Biochemist: The target is a Fur family transcriptional regulator from Blastopirellula, or possibly one domain of it: MTQQNRRPIIERILLTPARLAQLMERSKVRVTEARMDVLACLVAASRPLTHHEIAALLPQYDASTIFRGLTEFAASNIVWRIETGETDRFFEIADFRFDGESAPRHPHFYCVKCGELRCLRDVSLEQSVSILLGISDIKPTDLLVKGLCLCCRHDAP

The starting minibinder is: MTKEEVIEILEELMEEDEETFDKNEDEVLEYIDKKSKEDPDYKYYKKLFRRGPRIGAKLLLRRLREEQ

Here is the predicted structure of the unmutated complex.
């Protein structure tokens, strides 16, 4: 079975401060210091962050200012909002192709015990749904795998 | 201070060695300031370092590694 070769979903472009400003301008989101700092937090992060985590990293801004920025970014596809079915929402800077368009979302893993959210960047959404799962009559927009992380699996009965 | 020396300091900060960063903070900021004369992105890195040195270090480290 060789059709499931690993292929990078994305050639990530470097999201420099100038590029972040361009993304906002292209989407008609006004460039402000608070919005730049919110995006900088997401670019610097190794994982998706909750609104609370972003607010903790930027205590100089009101939580409402941060939330409004995240809402605008999600509406303009600069940021992905990731729903887990729990109370907290996670936010992640979108992946972008070399032509500047946002790429399809990569899948995520959510640990139902500890709440860890992990990016599955090396896994193609398209390949996962159409090839690995054999589902060809839908257009997927997101894929979330729920289960137990390695640490929580060792603790499971 | 060379780009490679700045990278090493930033990597140590990411591993939570605050002593090295505190000792070399002025030198890192001087590097950023010199680069900012040629590259407007570095003006933002400078501002970000004042507000959140750890976030600034992560973002700058990504930039420097891409410049090879």
């Amino acid at each position: 079975m060789t059709q499931q070769n690993r292929r990078p979903i994305i050639e990530r472009i470097l999201l420099t401060p100038a590029r972040l400003a361009q993304l906002m301008e292209r989407s008609k989101v006004r460039v402000t210091e608070a919005r730049m700092d919110v995006l900088a937090c997401l670019v610097a992060a190794s994982r998706p962050l909750t609104h609370h985590e972003i607010a903790a990293l930027l205590p100089q801004y009101d939580a409402s200012t941060i939330f409004r920025g995240l809402t605008e970014f999600a509406a303009s596809n600069i940021v992905w909002r990731i729903e887990t079915g729990e109370t907290d929402r996670f936010f992640e800077i979108a992946d972008f192709r070399f032509d500047g368009e946002s790429a399809p979302r990569h899948p995520h893993f959510y640990c139902v015990k500890c709440g860890e959210l992990r990016c599955l960047r090396d896994v193609s959404l398209e390949q996962s749904v159409s090839i690995l799962l054999g589902i060809s009559d839908i257009k997927p927009t997101d894929l979330l795998v729920k289960g137990l992380c390695l640490c929580c699996r060792h603790d499971a009965p | 201070m060379t780009k490679e020396e700045v990278i090493e300091i930033l990597e140590e900060l990411m591993e939570e060695d605050e002593e090295t960063f505190d000792k070399n903070e002025d030198e890192v900021l001087e590097y950023i300031d010199k680069k900012s004369k040629e590259d407007p992105d570095y003006k933002y890195y400078k501002k970000l370092f004042r507000r959140g040195p750890r976030i600034g270090a992560k973002l700058l480290l990504r930039r420097l590694r891409e410049e090879q």

Structural biologist: All structures and binding effects here are computed rather than measured, so they may be mistaken.

Biochemist: What does p.Arg51Ala/p.Arg63Leu do to the binder?

Structural biologist: It is predicted to destabilize the complex greatly, leaving no reliable pose. Arg51, in helix 3, forms salt bridges with target Glu33 and Asp37, which alanine cannot do. Arg63, in helix 4, rests on target Thr16. Either loss could matter.

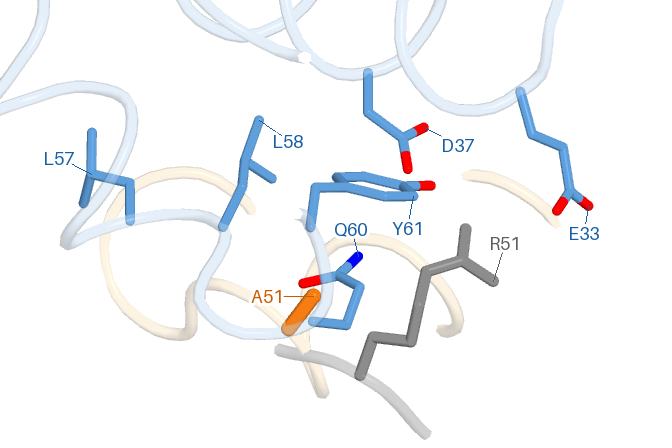
Close-up of p.Arg51Ala near target Glu33 and Asp37, with the old side chain gray, the new one orange and target residues blue. Throughout, dashed lines are the polar contacts of just the one model drawn; some don't hold up in repeat predictions, and the text doesn't count them.

Biochemist: And p.Ile55Val/p.Arg62Met?

Structural biologist: Computed binding goes up, making this the incumbent. In helix 4, the smaller Val55 keeps target Cys41 and Leu57 and adds Ala40. Met62 gives up arginine's hydrogen bond to the target's Val43 backbone but packs against both Val43 and Leu14. These nonpolar surfaces plausibly suit the pair, though their contributions are inseparable.

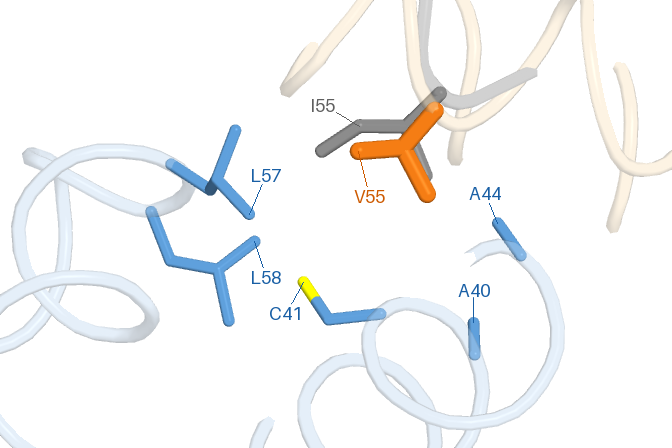
p.Ile55Val beside target Ala40, Cys41 and Leu57.

Biochemist: What about p.Tyr45Gln/p.Val55Ile?

Structural biologist: The calculation strongly disfavors it, and the binding arrangement becomes uncertain. Glutamine removes the helix 3 ring that lies against target Pro17. Ile55 is present in the starting complex, so I suspect Gln45, without proof.

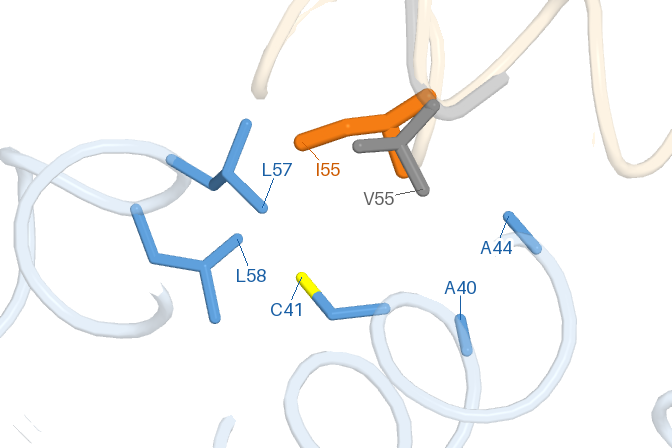
p.Val55Ile overlaid on the earlier pose, near target Cys41 and Leu57.

Biochemist: How does p.Arg51Tyr fare?

Structural biologist: Computed binding falls sharply, with no dependable pose. The incumbent's Arg51 pairs with target Glu33 and Asp37 and touches Gln60. A bulky, rigid ring may fit poorly beside those acids.

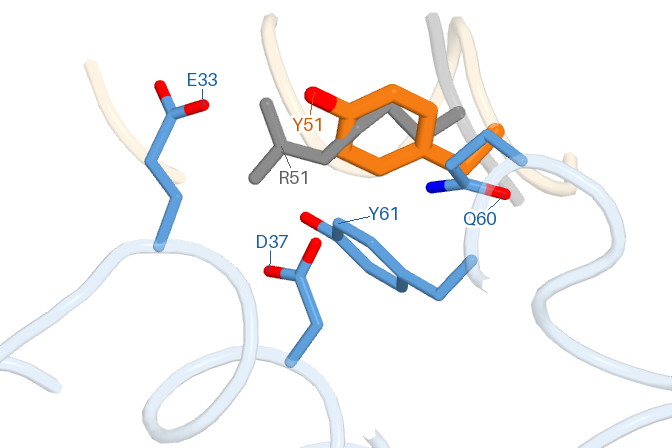
p.Arg51Tyr overlaid on the earlier pose, near target Glu33 and Asp37.

Biochemist: And p.Arg63Tyr?

Structural biologist: It is predicted to diminish binding greatly. Arg63 only grazes target Leu14 and Thr16, whereas tyrosine packs on both. Binder Lys58 also gains a hydrogen bond to the target's Ala44 backbone, while binder Arg51 leaves Gln60. The contacts don't explain such a drop.

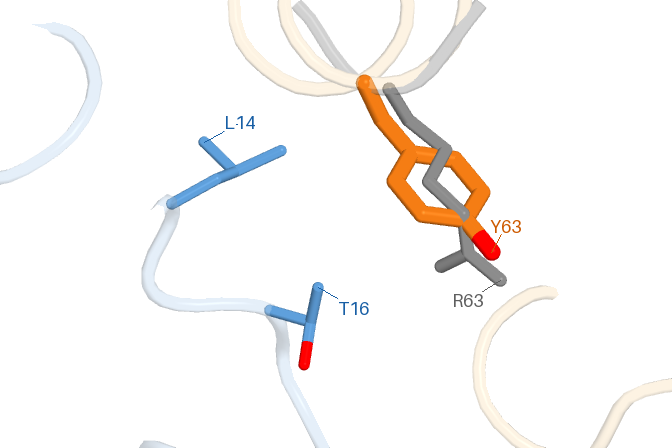
p.Arg63Tyr beside target Leu14 and Thr16.

Biochemist: What happens with p.Asp41His?

Structural biologist: The complex is predicted to be heavily destabilized, and no trustworthy pose emerges. Asp41, in helix 3, touches target Pro17 and hydrogen-bonds to the Ala18 backbone. A small carboxylate suits the exposed backbone NH groups at the start of a helix, and histidine probably cannot imitate it.

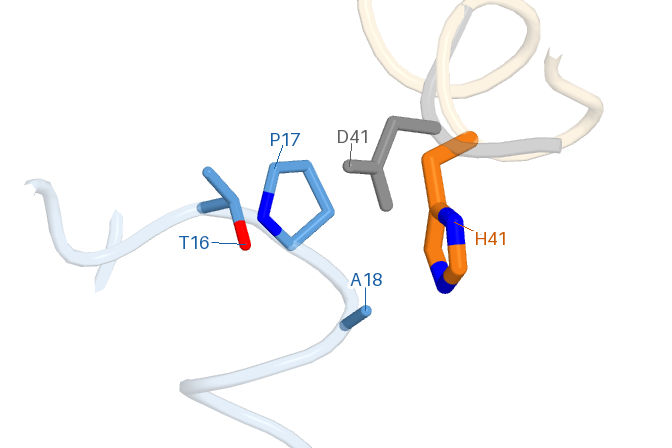
p.Asp41His overlaid on the earlier pose, near target Pro17 and Ala18.

Biochemist: The next step is p.Leu48Lys/p.Met62Trp.

Structural biologist: Computed binding goes down. In helix 3, Leu48 hardly reaches target Asp37 and Ala40, while lysine forms salt bridges with Glu33 and Asp37. Trp62 keeps methionine's partners, adding target Ala44 and a hydrogen bond to the Val43 backbone, and binder Lys58 reaches Leu57. However, binder Tyr44 loses its bond to the target's Met36 backbone, and Arg51 loses Asp37 and Gln60. The new contacts may come at the expense of better ones.

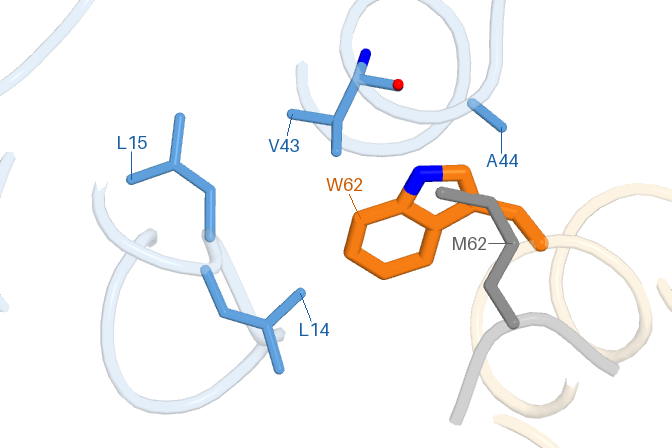
p.Met62Trp beside target Leu14, Val43 and Ala44.

Biochemist: What about p.Tyr44Arg?

Structural biologist: It is strongly disfavored by the calculation, which cannot place the binder confidently. Tyr44, in helix 3, packs against target Pro17, Met36 and Ala40, and hydrogen-bonds to the Met36 and Asp37 backbones and the Asp37 side chain. Arginine offers hydrogen bonds, but presumably cannot replace the ring's fit.

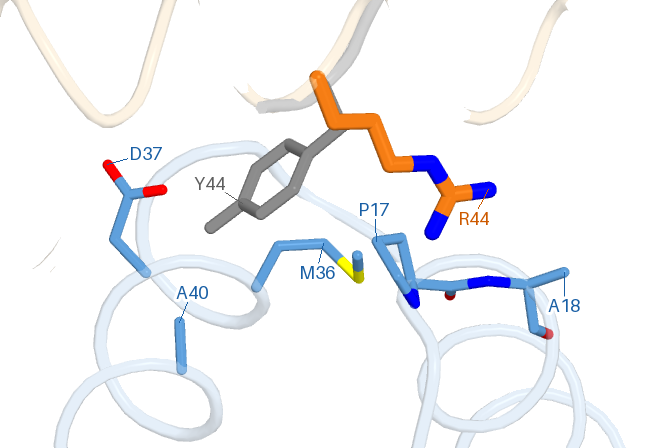
p.Tyr44Arg overlaid on the earlier pose, near target Pro17, Met36 and Asp37.

Biochemist: And p.Lys58Ala?

Structural biologist: That is predicted to diminish binding. Lys58, in helix 4, leans on target Ala44, which alanine scarcely reaches. Lysine's long hydrocarbon stem probably supplies useful packing.

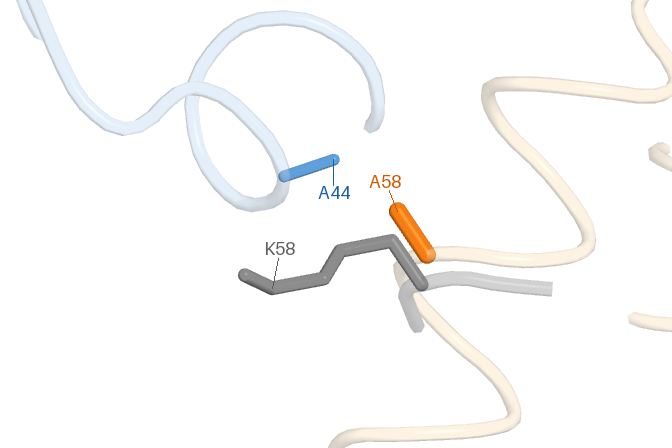
p.Lys58Ala beside target Ala44.

Biochemist: What does p.Tyr44Arg/p.Pro53Ala/p.Val55Ile give?

Structural biologist: Computed binding plunges, and the pose is unresolved. Pro53, in helix 4, has no lasting target contact, and Ile55 enlarges the side chain facing target Ala40, Cys41 and Leu57. Neither rescues Arg44, which alone gives a similar result.

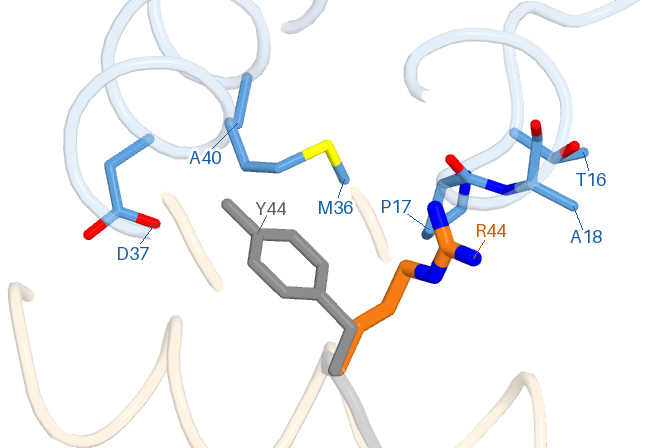
p.Tyr44Arg overlaid on the earlier pose, near target Met36, Asp37 and Ala40.

Biochemist: And p.Asp41Pro/p.Tyr44Arg?

Structural biologist: This is predicted to destabilize the complex severely, with no credible pose. Besides the loss of tyrosine, proline removes the group that bonds to target Ala18 and may distort helix 3. Its own cost is hidden by that of Arg44.

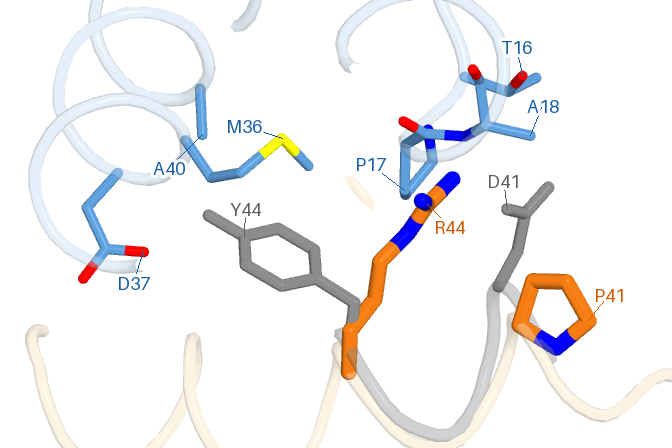
p.Asp41Pro/p.Tyr44Arg overlaid on the earlier pose, near target Pro17, Ala18 and Asp37.

Biochemist: How about p.Tyr45Val?

Structural biologist: Computed binding drops steeply, and the placement is unreliable. Tyr45's only partner is target Pro17, but aromatic rings stack well on proline. Valine is probably too short, despite being hydrophobic.

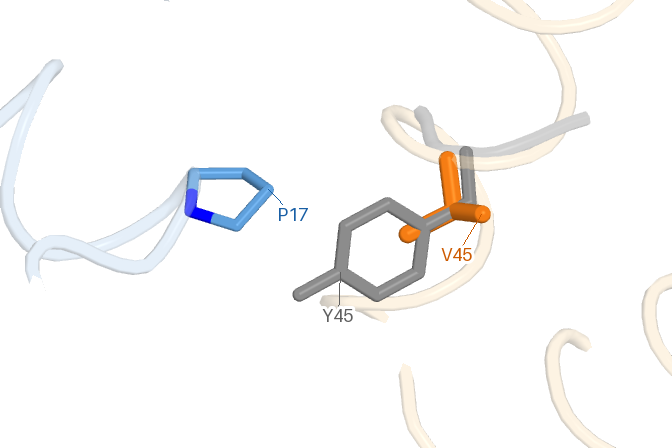
p.Tyr45Val overlaid on the earlier pose, near target Pro17.

Biochemist: And p.Leu59Ile?

Structural biologist: The calculation heavily disfavors it and settles on no convincing pose. Leu59, in helix 4, nestles against target Ala40, Val43 and Ala44. Isoleucine is the same size but branches nearer the backbone, suggesting that exact shape matters.

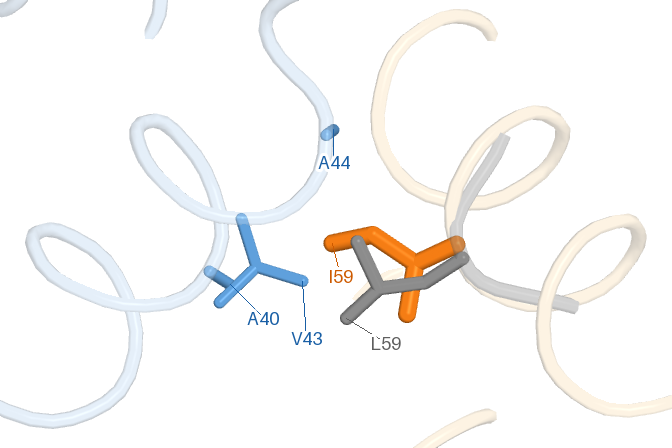
p.Leu59Ile overlaid on the earlier pose, near target Ala40, Val43 and Ala44.

Biochemist: What does p.Arg51Gln do?

Structural biologist: It is predicted to boost binding and becomes the incumbent. Glutamine trades arginine's salt bridges and Gln60 contact for a hydrogen bond to target Asp37. Meanwhile, binder Lys47 packs on Glu33 and forms a salt bridge with Asp37. Position 51 evidently needs no charge, and a slim polar side chain may do what alanine and tyrosine cannot: engage the acid without crowding it.

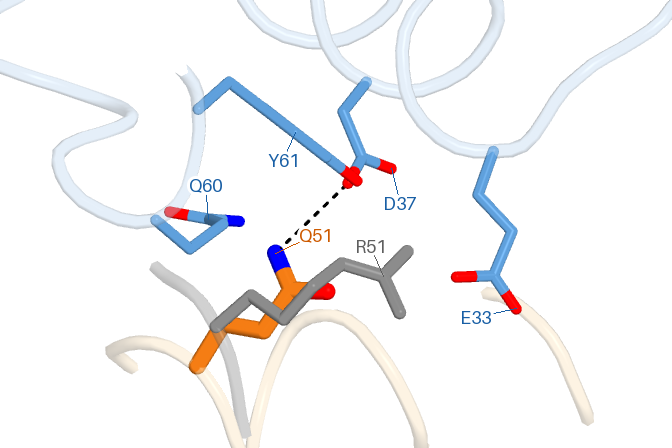
p.Arg51Gln near target Glu33 and Asp37.

Biochemist: Next comes p.Glu16Gly/p.Val28Ile/p.Leu48Met.

Structural biologist: Computed binding rises, and all three carry forward. Binder positions 16, in a loop, and 28, in helix 2, make no persistent target contact before or after. Met48 brushes target Asp37, where leucine brushes Ala40 as well. The contacts leave the gain unexplained.

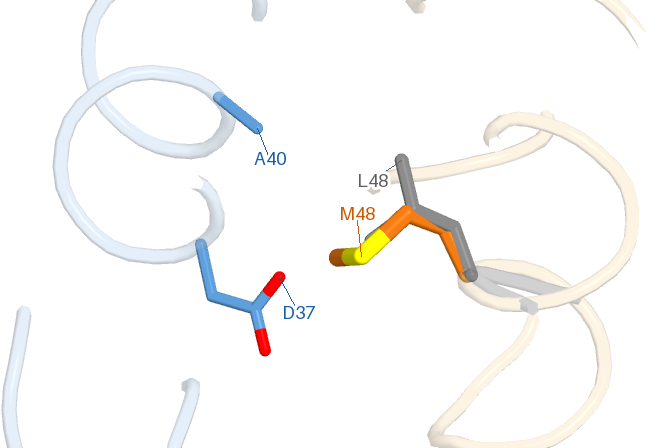
p.Leu48Met near target Asp37 and Ala40.

Biochemist: And p.Phe49Ile/p.Arg65Gln?

Structural biologist: The pair is predicted to stabilize the complex and joins the incumbent. Neither position, in helices 3 and 4 respectively, steadily touches the target with either side chain. An effect on the binder's own fold is possible, but speculative.

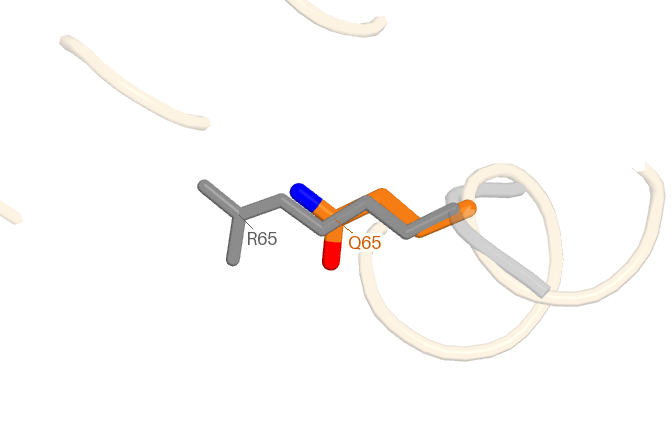
p.Arg65Gln, with no target residue close enough to draw.

Biochemist: What about p.Tyr45His/p.Lys58Phe?

Structural biologist: It is predicted to diminish binding drastically, leaving the pose in doubt. Histidine offers target Pro17 a smaller, more polar ring, and phenylalanine replaces the flexible chain on target Ala44 with rigid bulk. Either could be responsible.

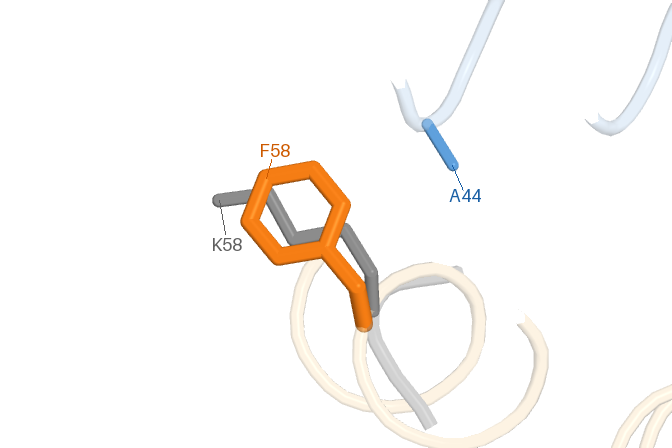
p.Lys58Phe overlaid on the earlier pose, near target Ala44.

Biochemist: And p.Met48Tyr/p.Glu66Trp?

Structural biologist: Computed binding declines. Met48 now packs on target Asp37, and tyrosine adds a hydrogen bond there and contact with Ala40. In helix 4, Trp66 keeps glutamate's contact with target Leu14 and adds Phe98, while binder Asp41 gains packing on Ala18. But binder Tyr44 loses Ala40 and its hydrogen bonds to the Met36 backbone and Asp37 side chain. Tyr48 may compete with it, though the replacements aren't separated.

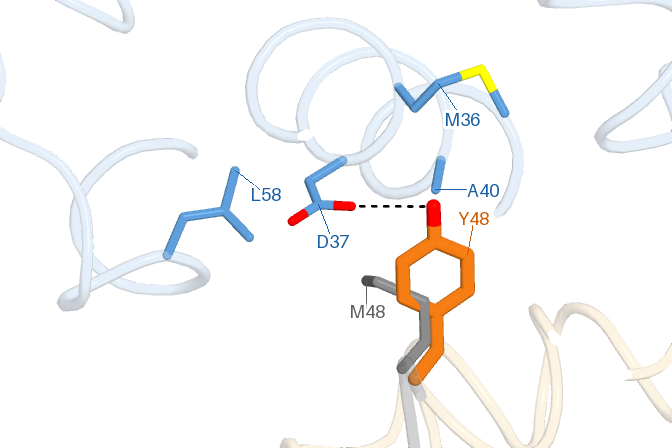
p.Met48Tyr near target Met36, Asp37 and Ala40.

Biochemist: Which design comes out best overall?

Structural biologist: The incumbent, carrying p.Glu16Gly/p.Val28Ile/p.Leu48Met/p.Phe49Ile/p.Arg51Gln/p.Ile55Val/p.Arg62Met/p.Arg65Gln. Its predicted binding is far better than the start's, with a confidently modelled interface. Its sequence is: MTKEEVIEILEELMEGDEETFDKNEDEILEYIDKKSKEDPDYKYYKKMIRQGPRVGAKLLLMRLQEEQ

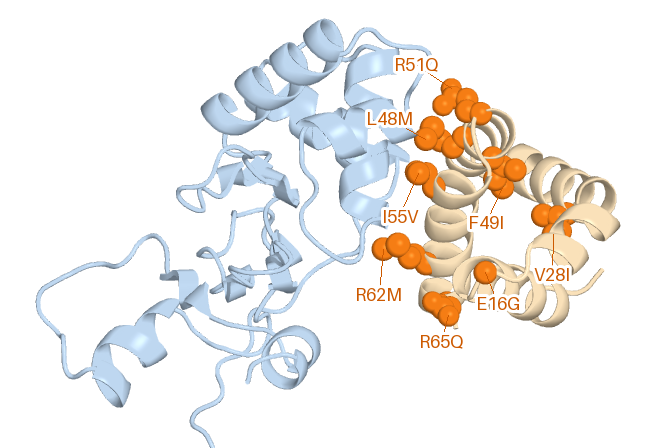
The final complex, with the target pale blue, the binder pale orange and side chains that differ from the start as orange spheres.

Biochemist: So what does this target want from a binder?

Structural biologist: On binder helix 3, the predictions favor Asp41 for the target's Ala18 backbone, Tyr45 against Pro17, and Tyr44 combining packing with hydrogen bonds around Met36 and Asp37. Binder Lys47 supplies the charge for target Glu33 and Asp37, with flexible Met48 alongside. Neutral glutamine is favored at 51, although it keeps no steady contact in the final model.

On helix 4, they favor closely fitted aliphatic packing: Val55 on target Cys41 and Leu57, Leu59 on Ala40, Val43 and Ala44, Met62 on Leu14 and Val43, and the long Lys58 on Ala44. Binder Arg63 and Glu66 rest on target Thr16 and Leu14.

They disfavor the replacements tried at binder positions 41, 44, 45 and 59, shortening Lys58, and tyrosine at 51 or 63. Extra contacts alone do not improve computed binding, and both steps that add them while disturbing Tyr44 lower it.